A tyrosine on a β-strand, with acidic and aliphatic side chains nearby, is the landmark of this site on a bacterial RelE/StbE-family mRNA interferase, the toxin of a type II toxin-antitoxin system. The binder designed against it was a nanobody of 124 residues, numbered here sequentially along the chain, as is the target. All the structures and binding effects described were computed, and none was measured.

Target sequence: MKAYEIQLSTRAKKQLKKLNPQIRDNIIPEIQKLATERFPNQFKHLTKHITADYRLRIGDYRVLYDVYDEDKVVLILVVGHRRDVYR

Starting nanobody: QVQLQESGGGLVQPGGSLRLSCAASGRTSSIKSMGWFRQAPGKGREFVASILWSRGIADYTDSVKGRFTISRDNAKNTMYLQMNNLKPEDTATYYCARGRLYGETILLDEVDHWGQGTQVTVSS

In silico complex, binder last:
């Protein structure tokens, strides 16, 4: 099975850099797994969300992402605490 | 292939406004990100603004925030740059650019197609 490319928005890159290193170390591997499984058990399809179509839950943290199947890309748009990511 | 055509440049006084357009033609179904760069004589091309096509999420260089607005019309495959409160330092050739990656920001080395450019001159 061919892996998808993981791309990060400028916003997501900055958010990851600001995270506590232990939290970032928990989140990055879960993001990387999206390359081979775009819809893992902890995903959710968000209904008409302006920011992203999908969400990945990692404890109290969320990763908001879009999937472009034609290009085999997963775009990470937002990474943050559940209180902050939905605006 | 995608072809990019800019329009809307011209001569304007300081404080004035212009609206640039970039029409994309050809195979446009794969537009990921598009944006505007500018180049003053003797300088390199610098990022002005860009937009993630699918979401309409935009990014801007600091010197144009609050004055410039990028938008797109997906039905017309056309991107716009509304430039208000123009200053002499905005004088440049403005280029439409298509990025090869998804994202709200386009780095110079990520541009895979350029338009021919349109001149904007801000002078009293």
């Amino acid at each position: 099975m061919k892996a998808y490319e993981i791309q990060l928005s400028t916003r997501a890159k900055k958010q990851l850099k600001k995270l506590n290193p232990q939290i970032r170390d928990n989140i990055i591997p879960e993001i990387q797994k999206l390359a081979t499984e775009r819809f893992p058990n902890q995903f959710k399809h968000l209904t008409k969300h302006i920011t992203a179509d999908y969400r990945l839950r990692i404890g109290d943290y969320r990763v908001l992402y879009d999937v472009y199947d034609e290009d085999k890309v997963v775009l990470i748009l937002v990474v943050g605490h559940r209180r902050d990511v939905y605006r | 292939q995608v072809q990019l055509q800019e329009s809307g440049g011209g001569l304007v006084q300081p404080g004035g406004s212009l609206r640039l357009s970039c029409a994309a033609s050809g195979r446009t179904s794969s537009i990921k990100s598009m944006g505007w760069f500018r180049q003053a004589p003797g300088k390199g091309r610098e990022f002005v603004a860009s937009i993630l096509w699918s979401r309409g999420i935009a990014d801007y260089t600091d010197s144009v925030k609050g004055r410039f607005t990028i938008s797109r019309d997906n039905a017309k495959n056309t991107m716009y740059l509304q430039m208000n409160n123009l200053k002499p330092e905005d004088t440049a050739t403005y280029y439409c650019a298509r990025g090869r990656l998804y994202g709200e920001t386009i780095l110079l080395d990520e541009v895979d197609h350029w338009g021919q450019g349109t001149q904007v001159t801000v002078s009293s």

In the starting model, the binder's CDR2 set Leu52, Ser54 and Arg55 against the target's strands and an adjoining loop. CDR3 ran from the target's Tyr68, the landmark residue, past Gln7 to the helix beginning at Thr10. Every change below was made in the binder.

## Variant 1: Ile57 to Leu

The first change was Ile57 to Leu, at a CDR2 position with no steady contact with the target. Predicted binding stayed about the same, and the starting design was retained. The leucine only grazed the target's Leu77, apparently too lightly to matter.

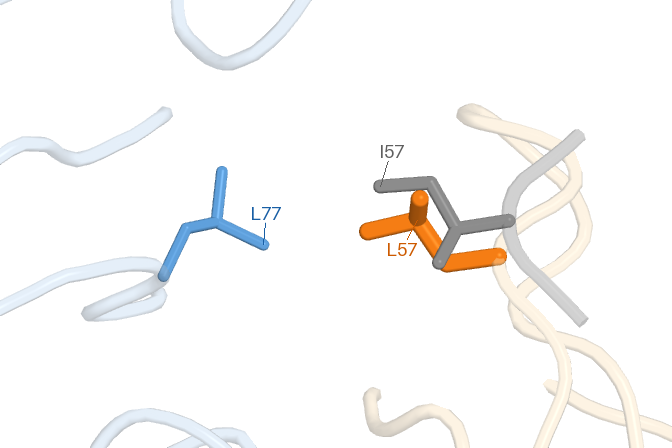
Ile57 to Leu beside the target's Leu77, with the old side chain in gray, the new one in orange and target residues in blue. Only one of the repeated predictions is pictured each time, with dashes for its possible hydrogen bonds; only those that persist from model to model count as bonds in the text.

## Variant 2: Tyr102 to Met, Glu104 to Leu

Two CDR3 changes came together, Tyr102 to Met and Glu104 to Leu. The tyrosine had packed against the target's Tyr68, Asp71, Val73 and Leu75, hydrogen bonding to Asp71 and, through its backbone, to Gln7. The glutamate had rested on Ser9 and Thr10 and hydrogen bonded to the backbone of Thr10 and Arg11.

The result was a large predicted loss, with no reliable placement of the binder. Both replacements removed hydrogen-bonding groups, but their separate costs could not be told apart.

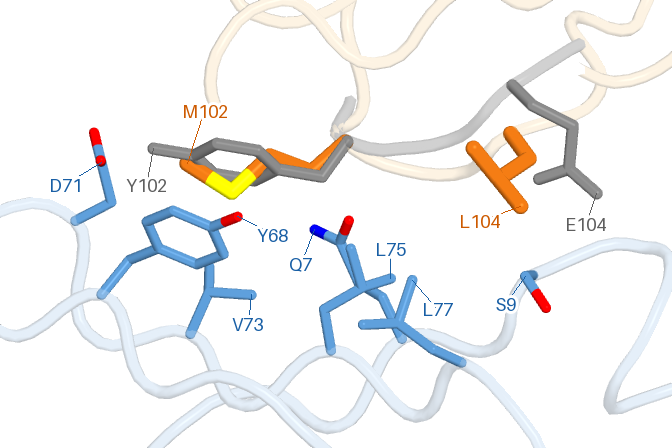
Tyr102 to Met and Glu104 to Leu, with target residues including Gln7, Ser9, Tyr68 and Asp71.

## Variant 3: Arg55 to Pro

In CDR2, the change Arg55 to Pro replaced a residue that formed salt bridges with the target's Asp53 and Asp66, packed on Thr51 and Ala52, and hydrogen bonded to the backbone of His49 and Ile50. By the model, this variant was far less likely to bind, and its pose was uncertain. Proline has neither the charge nor the hydrogen-bond donors for those partners, and it may also have distorted the loop.

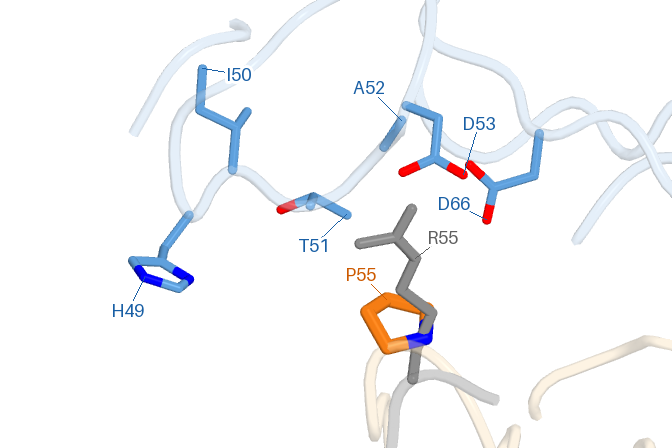
Arg55 to Pro, with the target's His49 through Asp53 and Asp66.

## Variant 4: Arg55 to Val

The change Arg55 to Val put a small branched side chain in place of the arginine that joined the target's loop to Asp53 and Asp66. It was computed to be strongly unfavorable, and no convincing complex emerged. Since valine lacks proline's constraining ring, the loss of the arginine itself was the likelier cause in both cases.

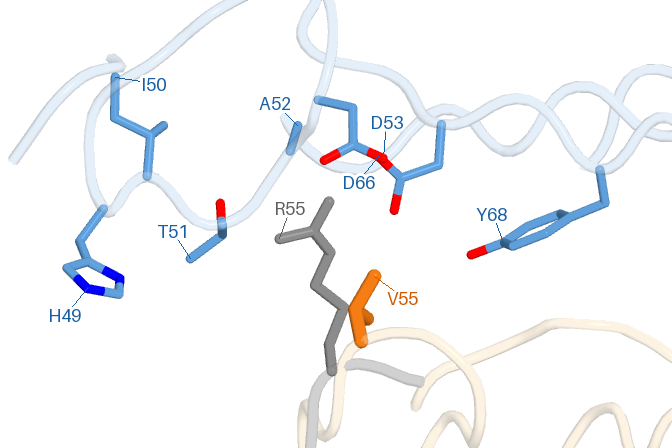
Arg55 to Val, with the target's His49 through Asp53, Asp66 and Tyr68.

## Variant 5: Asp59 to Leu, Glu104 to Asp

This variant combined Asp59 to Leu in CDR2 with Glu104 to Asp in CDR3. Asp59 had made no steady contact, while Glu104 had packed on the target's Ser9 and Thr10 and bonded to the backbone of Thr10 and Arg11. The pair gave a large predicted gain, and both changes were carried forward in the best design so far.

Leu59 now packed on Thr10. Asp104 lay against Ser9 and hydrogen bonded to both the backbone and the side chain of Thr10. A carboxylate suits the start of a helix, where backbone NH groups lack partners.

The interface also rearranged. The binder's Lys32 packed on Tyr68 and formed salt bridges with Glu70 and Asp71, while Leu52 eased away from Leu75. Leu101 took over much of Tyr102's role, lying against Tyr68, Asp71 and Val73 and bonding through its backbone to Gln7. The shorter acid may have shifted CDR3, but neither change was tested alone, so the credit belongs to the pair.

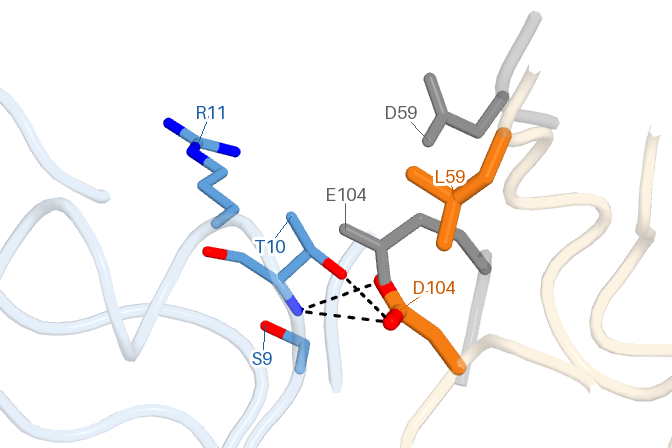
Glu104 to Asp and Asp59 to Leu, with the target's Ser9, Thr10 and Arg11.

## Variant 6: Leu59 to Gly, Asp104 to Arg

The same positions were changed again, Leu59 to Gly and Asp104 to Arg. Both old residues had touched the target's Thr10, the leucine by packing and the aspartate by hydrogen bonds. This was a much poorer predicted binder, lacking a dependable pose. Glycine offers no side chain to pack, and a positive charge is ill suited to a helix start bearing the target's Arg11. Either could have been responsible.

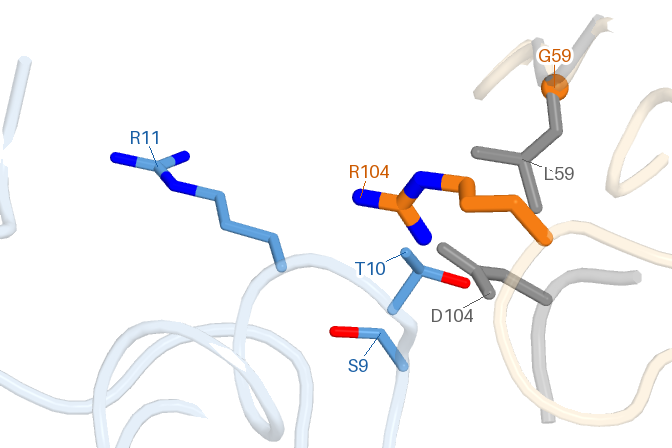
Asp104 to Arg and Leu59 to Gly, superposed on the earlier pose, with the target's Ser9, Thr10 and Arg11.

## Variant 7: Ser54 to Gly

The change Ser54 to Gly removed a CDR2 hydroxyl that hydrogen bonded to the target's Tyr68. Predicted binding was essentially unchanged, and the serine was kept. Glycine made no steady contact, which suggests that the hydrogen bond had been worth little, perhaps because water could replace it.

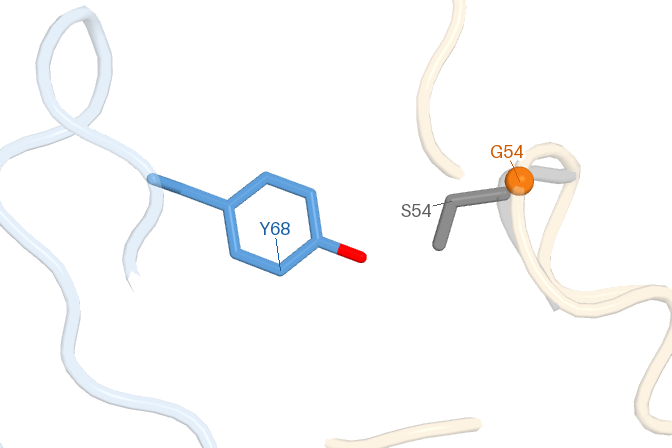
Ser54 to Gly, with the target's Tyr68.

## Variant 8: Lys32 to Tyr

In CDR1, Lys32 to Tyr exchanged the residue that lay on the target's Tyr68 and paired with Glu70 and Asp71. A large predicted loss followed. The tyrosine merely brushed Asp71, and the binder also lost the packing of Arg55 on Thr51 and of Leu101 on Asp71. A neutral ring apparently could not substitute for a flexible cation beside these acids.

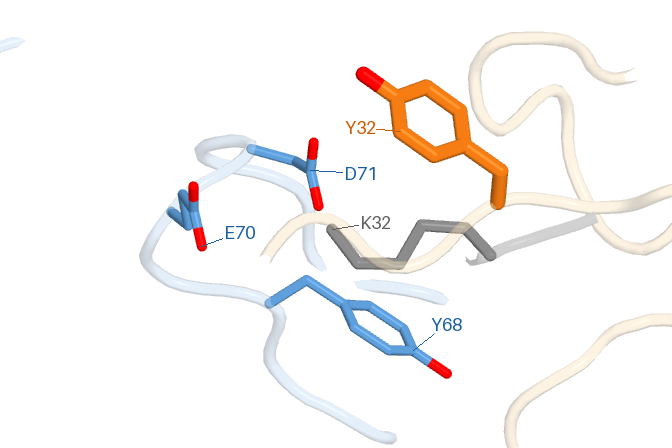
Lys32 to Tyr, with the target's Tyr68, Glu70 and Asp71.

## Variant 9: Arg55 to Ile, Leu101 to Gln

Here Arg55 to Ile was paired with Leu101 to Gln. The arginine had engaged the target's loop, Asp53 and Asp66, and the leucine had packed on Tyr68, Asp71 and Val73. The model found the variant far less likely to bind and could not place it with confidence. Earlier results suggest that losing the arginine was enough, so the glutamine's effect remained unknown.

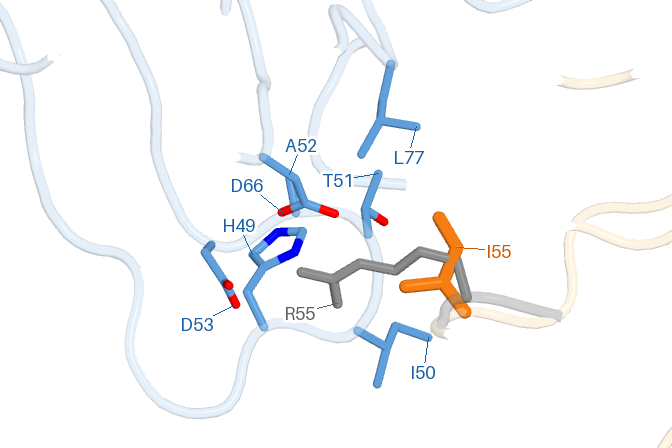
Arg55 to Ile, superposed on the earlier pose, with target residues including His49, Asp53 and Asp66.

## Variant 10: Leu101 to Lys

The change Leu101 to Lys introduced a charge where leucine had packed on the target's Tyr68, Asp71 and Val73 and made a backbone hydrogen bond to Gln7. It was computed to be very unfavorable.

The lysine made only glancing contact with Glu5 and Gln7. The binder's Tyr102 returned to Tyr68 and Gln7, and Leu52 to Leu75, while Lys32 lost Tyr68 and Glu70, and Gly103 lost its backbone bond to Gln7. The interface thus resembled the starting one, suggesting that a compact nonpolar side chain had helped hold the newer arrangement.

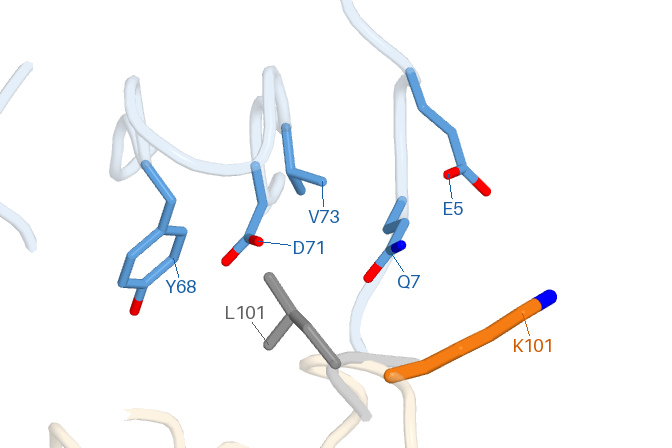
Leu101 to Lys, with the target's Glu5, Gln7, Tyr68, Asp71 and Val73.

## Variant 11: Asp104 to Val

With Asp104 to Val, a nonpolar residue of similar size replaced the acid that packed on the target's Ser9 and hydrogen bonded to Thr10. The predicted loss was large, and no well-defined pose remained. This change was made alone, and it supports the inference that the helix start needs a hydrogen-bond acceptor, which the Leu and Arg side chains tried earlier also lacked.

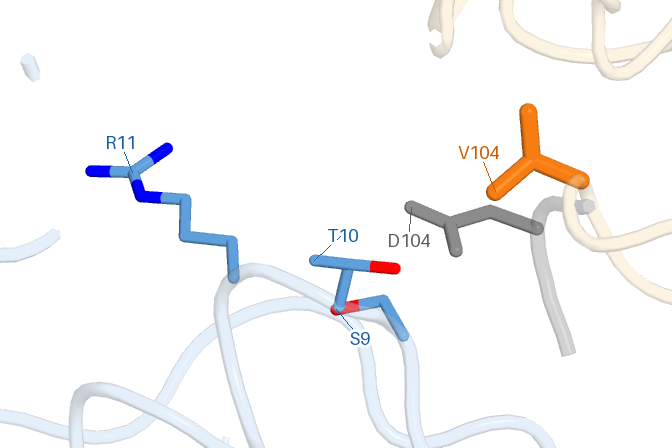
Asp104 to Val, superposed on the earlier pose, with the target's Ser9, Thr10 and Arg11.

## Variant 12: Lys32 to Ser, Gly103 to Glu

This variant joined Lys32 to Ser with Gly103 to Glu. The lysine had contacted the target's Tyr68, Glu70 and Asp71, and the glycine's backbone had bonded to Gln7. Together the changes made a much poorer predicted binder.

Glu103 packed on the target's Gln7 and Leu8, bonded to the Leu8 backbone and formed a salt bridge with Lys13. Ser32, however, had no steady partner, and Leu101 slipped from Tyr68 and Asp71 toward Gln7. The new contacts seemingly did not repay those lost, although neither change was isolated.

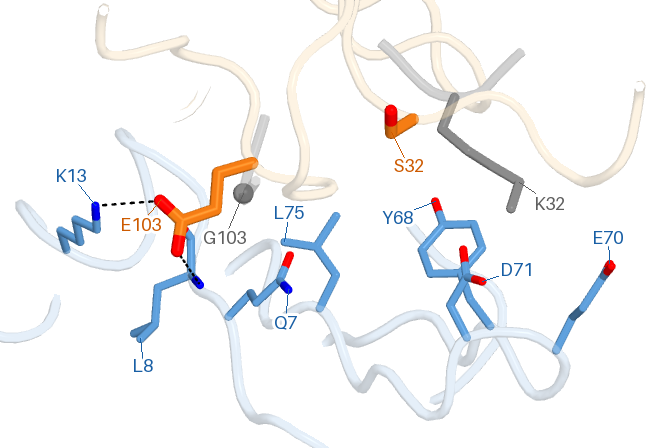
Gly103 to Glu and Lys32 to Ser, with target residues including Gln7, Leu8, Lys13, Glu70 and Asp71.

## Variant 13: Leu52 to Pro, Tyr102 to Ile

The changes Leu52 to Pro and Tyr102 to Ile involved residues now only lightly engaged, the leucine with the target's Tyr68, Leu75 and Leu77 and the tyrosine with Gln7. The pair was computed to be strongly unfavorable, leaving the pose unresolved. Such faint contacts do not explain the result. Either change may have disturbed the shape of its loop.

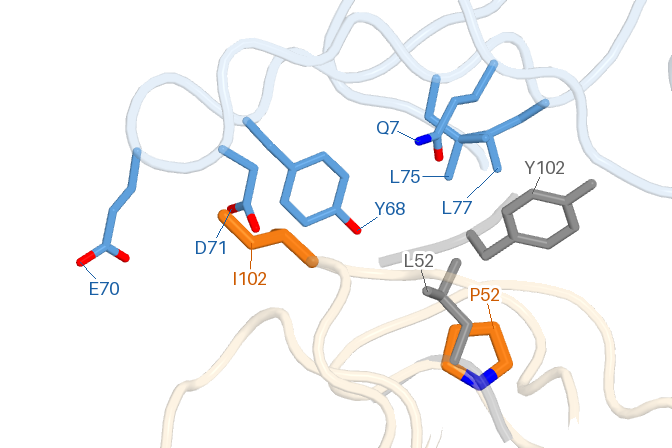
Tyr102 to Ile and Leu52 to Pro, superposed on the earlier pose, with target residues including Gln7, Tyr68, Leu75 and Leu77.

## Variant 14: Arg55 to Met

The change Arg55 to Met kept a long, flexible side chain where arginine had packed on the target's Thr51 and Ala52 and bonded to His49, Ile50, Asp53 and Asp66. By the model, binding became far less likely, with no trustworthy pose. Length was apparently insufficient. Like Pro, Val and Ile, methionine lacks the guanidinium group that can serve acids and backbone carbonyls at once.

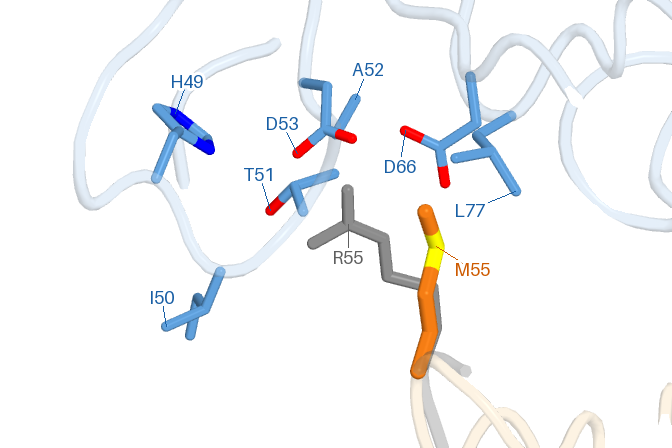
Arg55 to Met, superposed on the earlier pose, with target residues including His49, Ile50, Asp53 and Asp66.

## Variant 15: Leu101 to Tyr, Asp109 to Ser

Leu101 to Tyr and Asp109 to Ser both fell in CDR3. The leucine had lain against the target's Tyr68, Asp71 and Val73, whereas the aspartate had no steady contact. The combination brought a large predicted loss.

Tyr101 packed on Gln7 instead, and Ser109 remained unengaged. As with lysine at position 101, the binder's Lys32 lost Tyr68 and Glu70, and Tyr102 replaced Gly103 in bonding to Gln7. The ring may have fitted the leucine's niche poorly, though an indirect effect of Ser109 cannot be excluded.

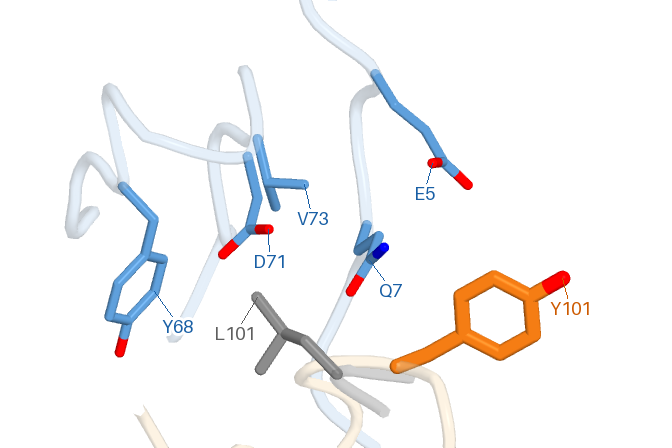
Leu101 to Tyr, with the target's Glu5, Gln7, Tyr68, Asp71 and Val73.

## Variant 16: Ser54 to Met

The change Ser54 to Met put a longer, nonpolar side chain in place of the hydroxyl bonded to the target's Tyr68. It produced no clear predicted gain or loss and was not carried forward. Methionine just grazed Tyr68, and the binder's Leu52 regained its packing on Leu75. The position seemed to have room to spare, with little reward for nonpolar bulk.

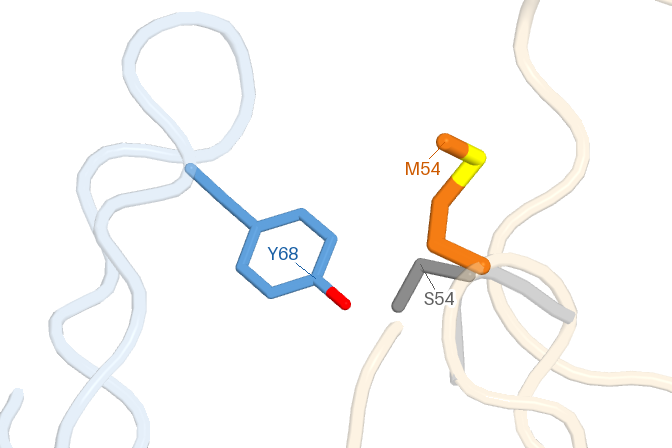
Ser54 to Met, with the target's Tyr68.

## Variant 17: Ser54 to Arg

With Ser54 to Arg, a long cation replaced the same hydrogen-bond partner of the target's Tyr68. The variant was a better predicted binder, and the change was kept.

Arg54 packed on Tyr68, formed a salt bridge with Asp53 and hydrogen bonded to the backbone of Val67. The binder's Leu52 also packed on Leu75, and Asp104 on Thr10. Because methionine had restored the Leu52 contact without predicted benefit, the gain probably came from the charged, hydrogen-bonding tip of the arginine.

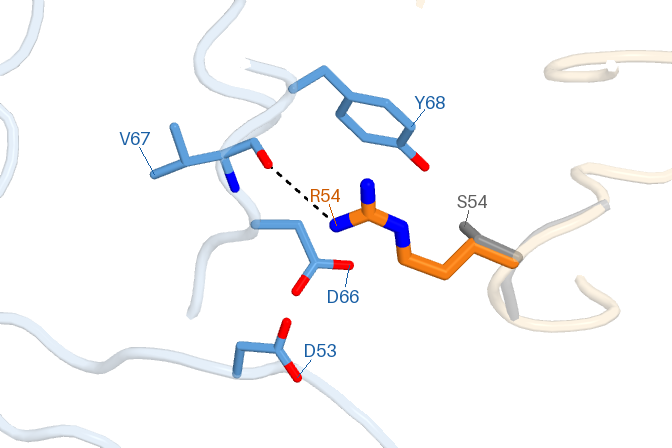
Ser54 to Arg, with the target's Asp53, Asp66, Val67 and Tyr68.

## What the target wants from a binder

The best design overall carried Ser54 to Arg, Asp59 to Leu and Glu104 to Asp. It was a far better predicted binder than the starting nanobody, although its interface was modelled with only moderate confidence.

Final nanobody: QVQLQESGGGLVQPGGSLRLSCAASGRTSSIKSMGWFRQAPGKGREFVASILWRRGIALYTDSVKGRFTISRDNAKNTMYLQMNNLKPEDTATYYCARGRLYGDTILLDEVDHWGQGTQVTVSS

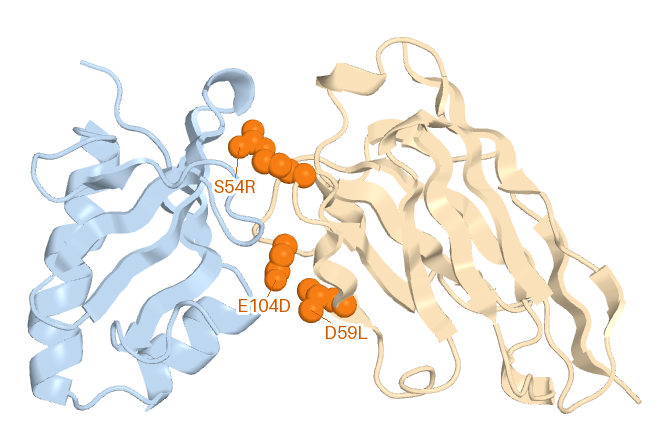
The final complex, with the target in pale blue, the binder in pale orange and the side chains that differ from the start as orange spheres.

The predictions favor positive charge on both sides of the target's Tyr68. The binder's Arg55 served Asp53, Asp66 and the neighboring loop backbone, Arg54 added to the hold on Asp53, and Lys32 answered Glu70 and Asp71. They also favor a compact nonpolar residue, Leu101, against Tyr68 and Val73, with the CDR3 backbone bonded to Gln7. At the helix start around Thr10, they favor an acid at binder position 104, best seen as aspartate accompanied by Leu59.

The same predictions argue against nonpolar replacements for Arg55 or Asp104, against removing the charge of Lys32, and against lysine, and possibly tyrosine, at position 101. Proline at position 52 and replacement of Tyr102 remain suspect, though they were tested only in combinations. Lightly touching nonpolar side chains at positions 54 and 57 brought no predicted benefit, whereas a side chain that reached the target's charges and backbone did.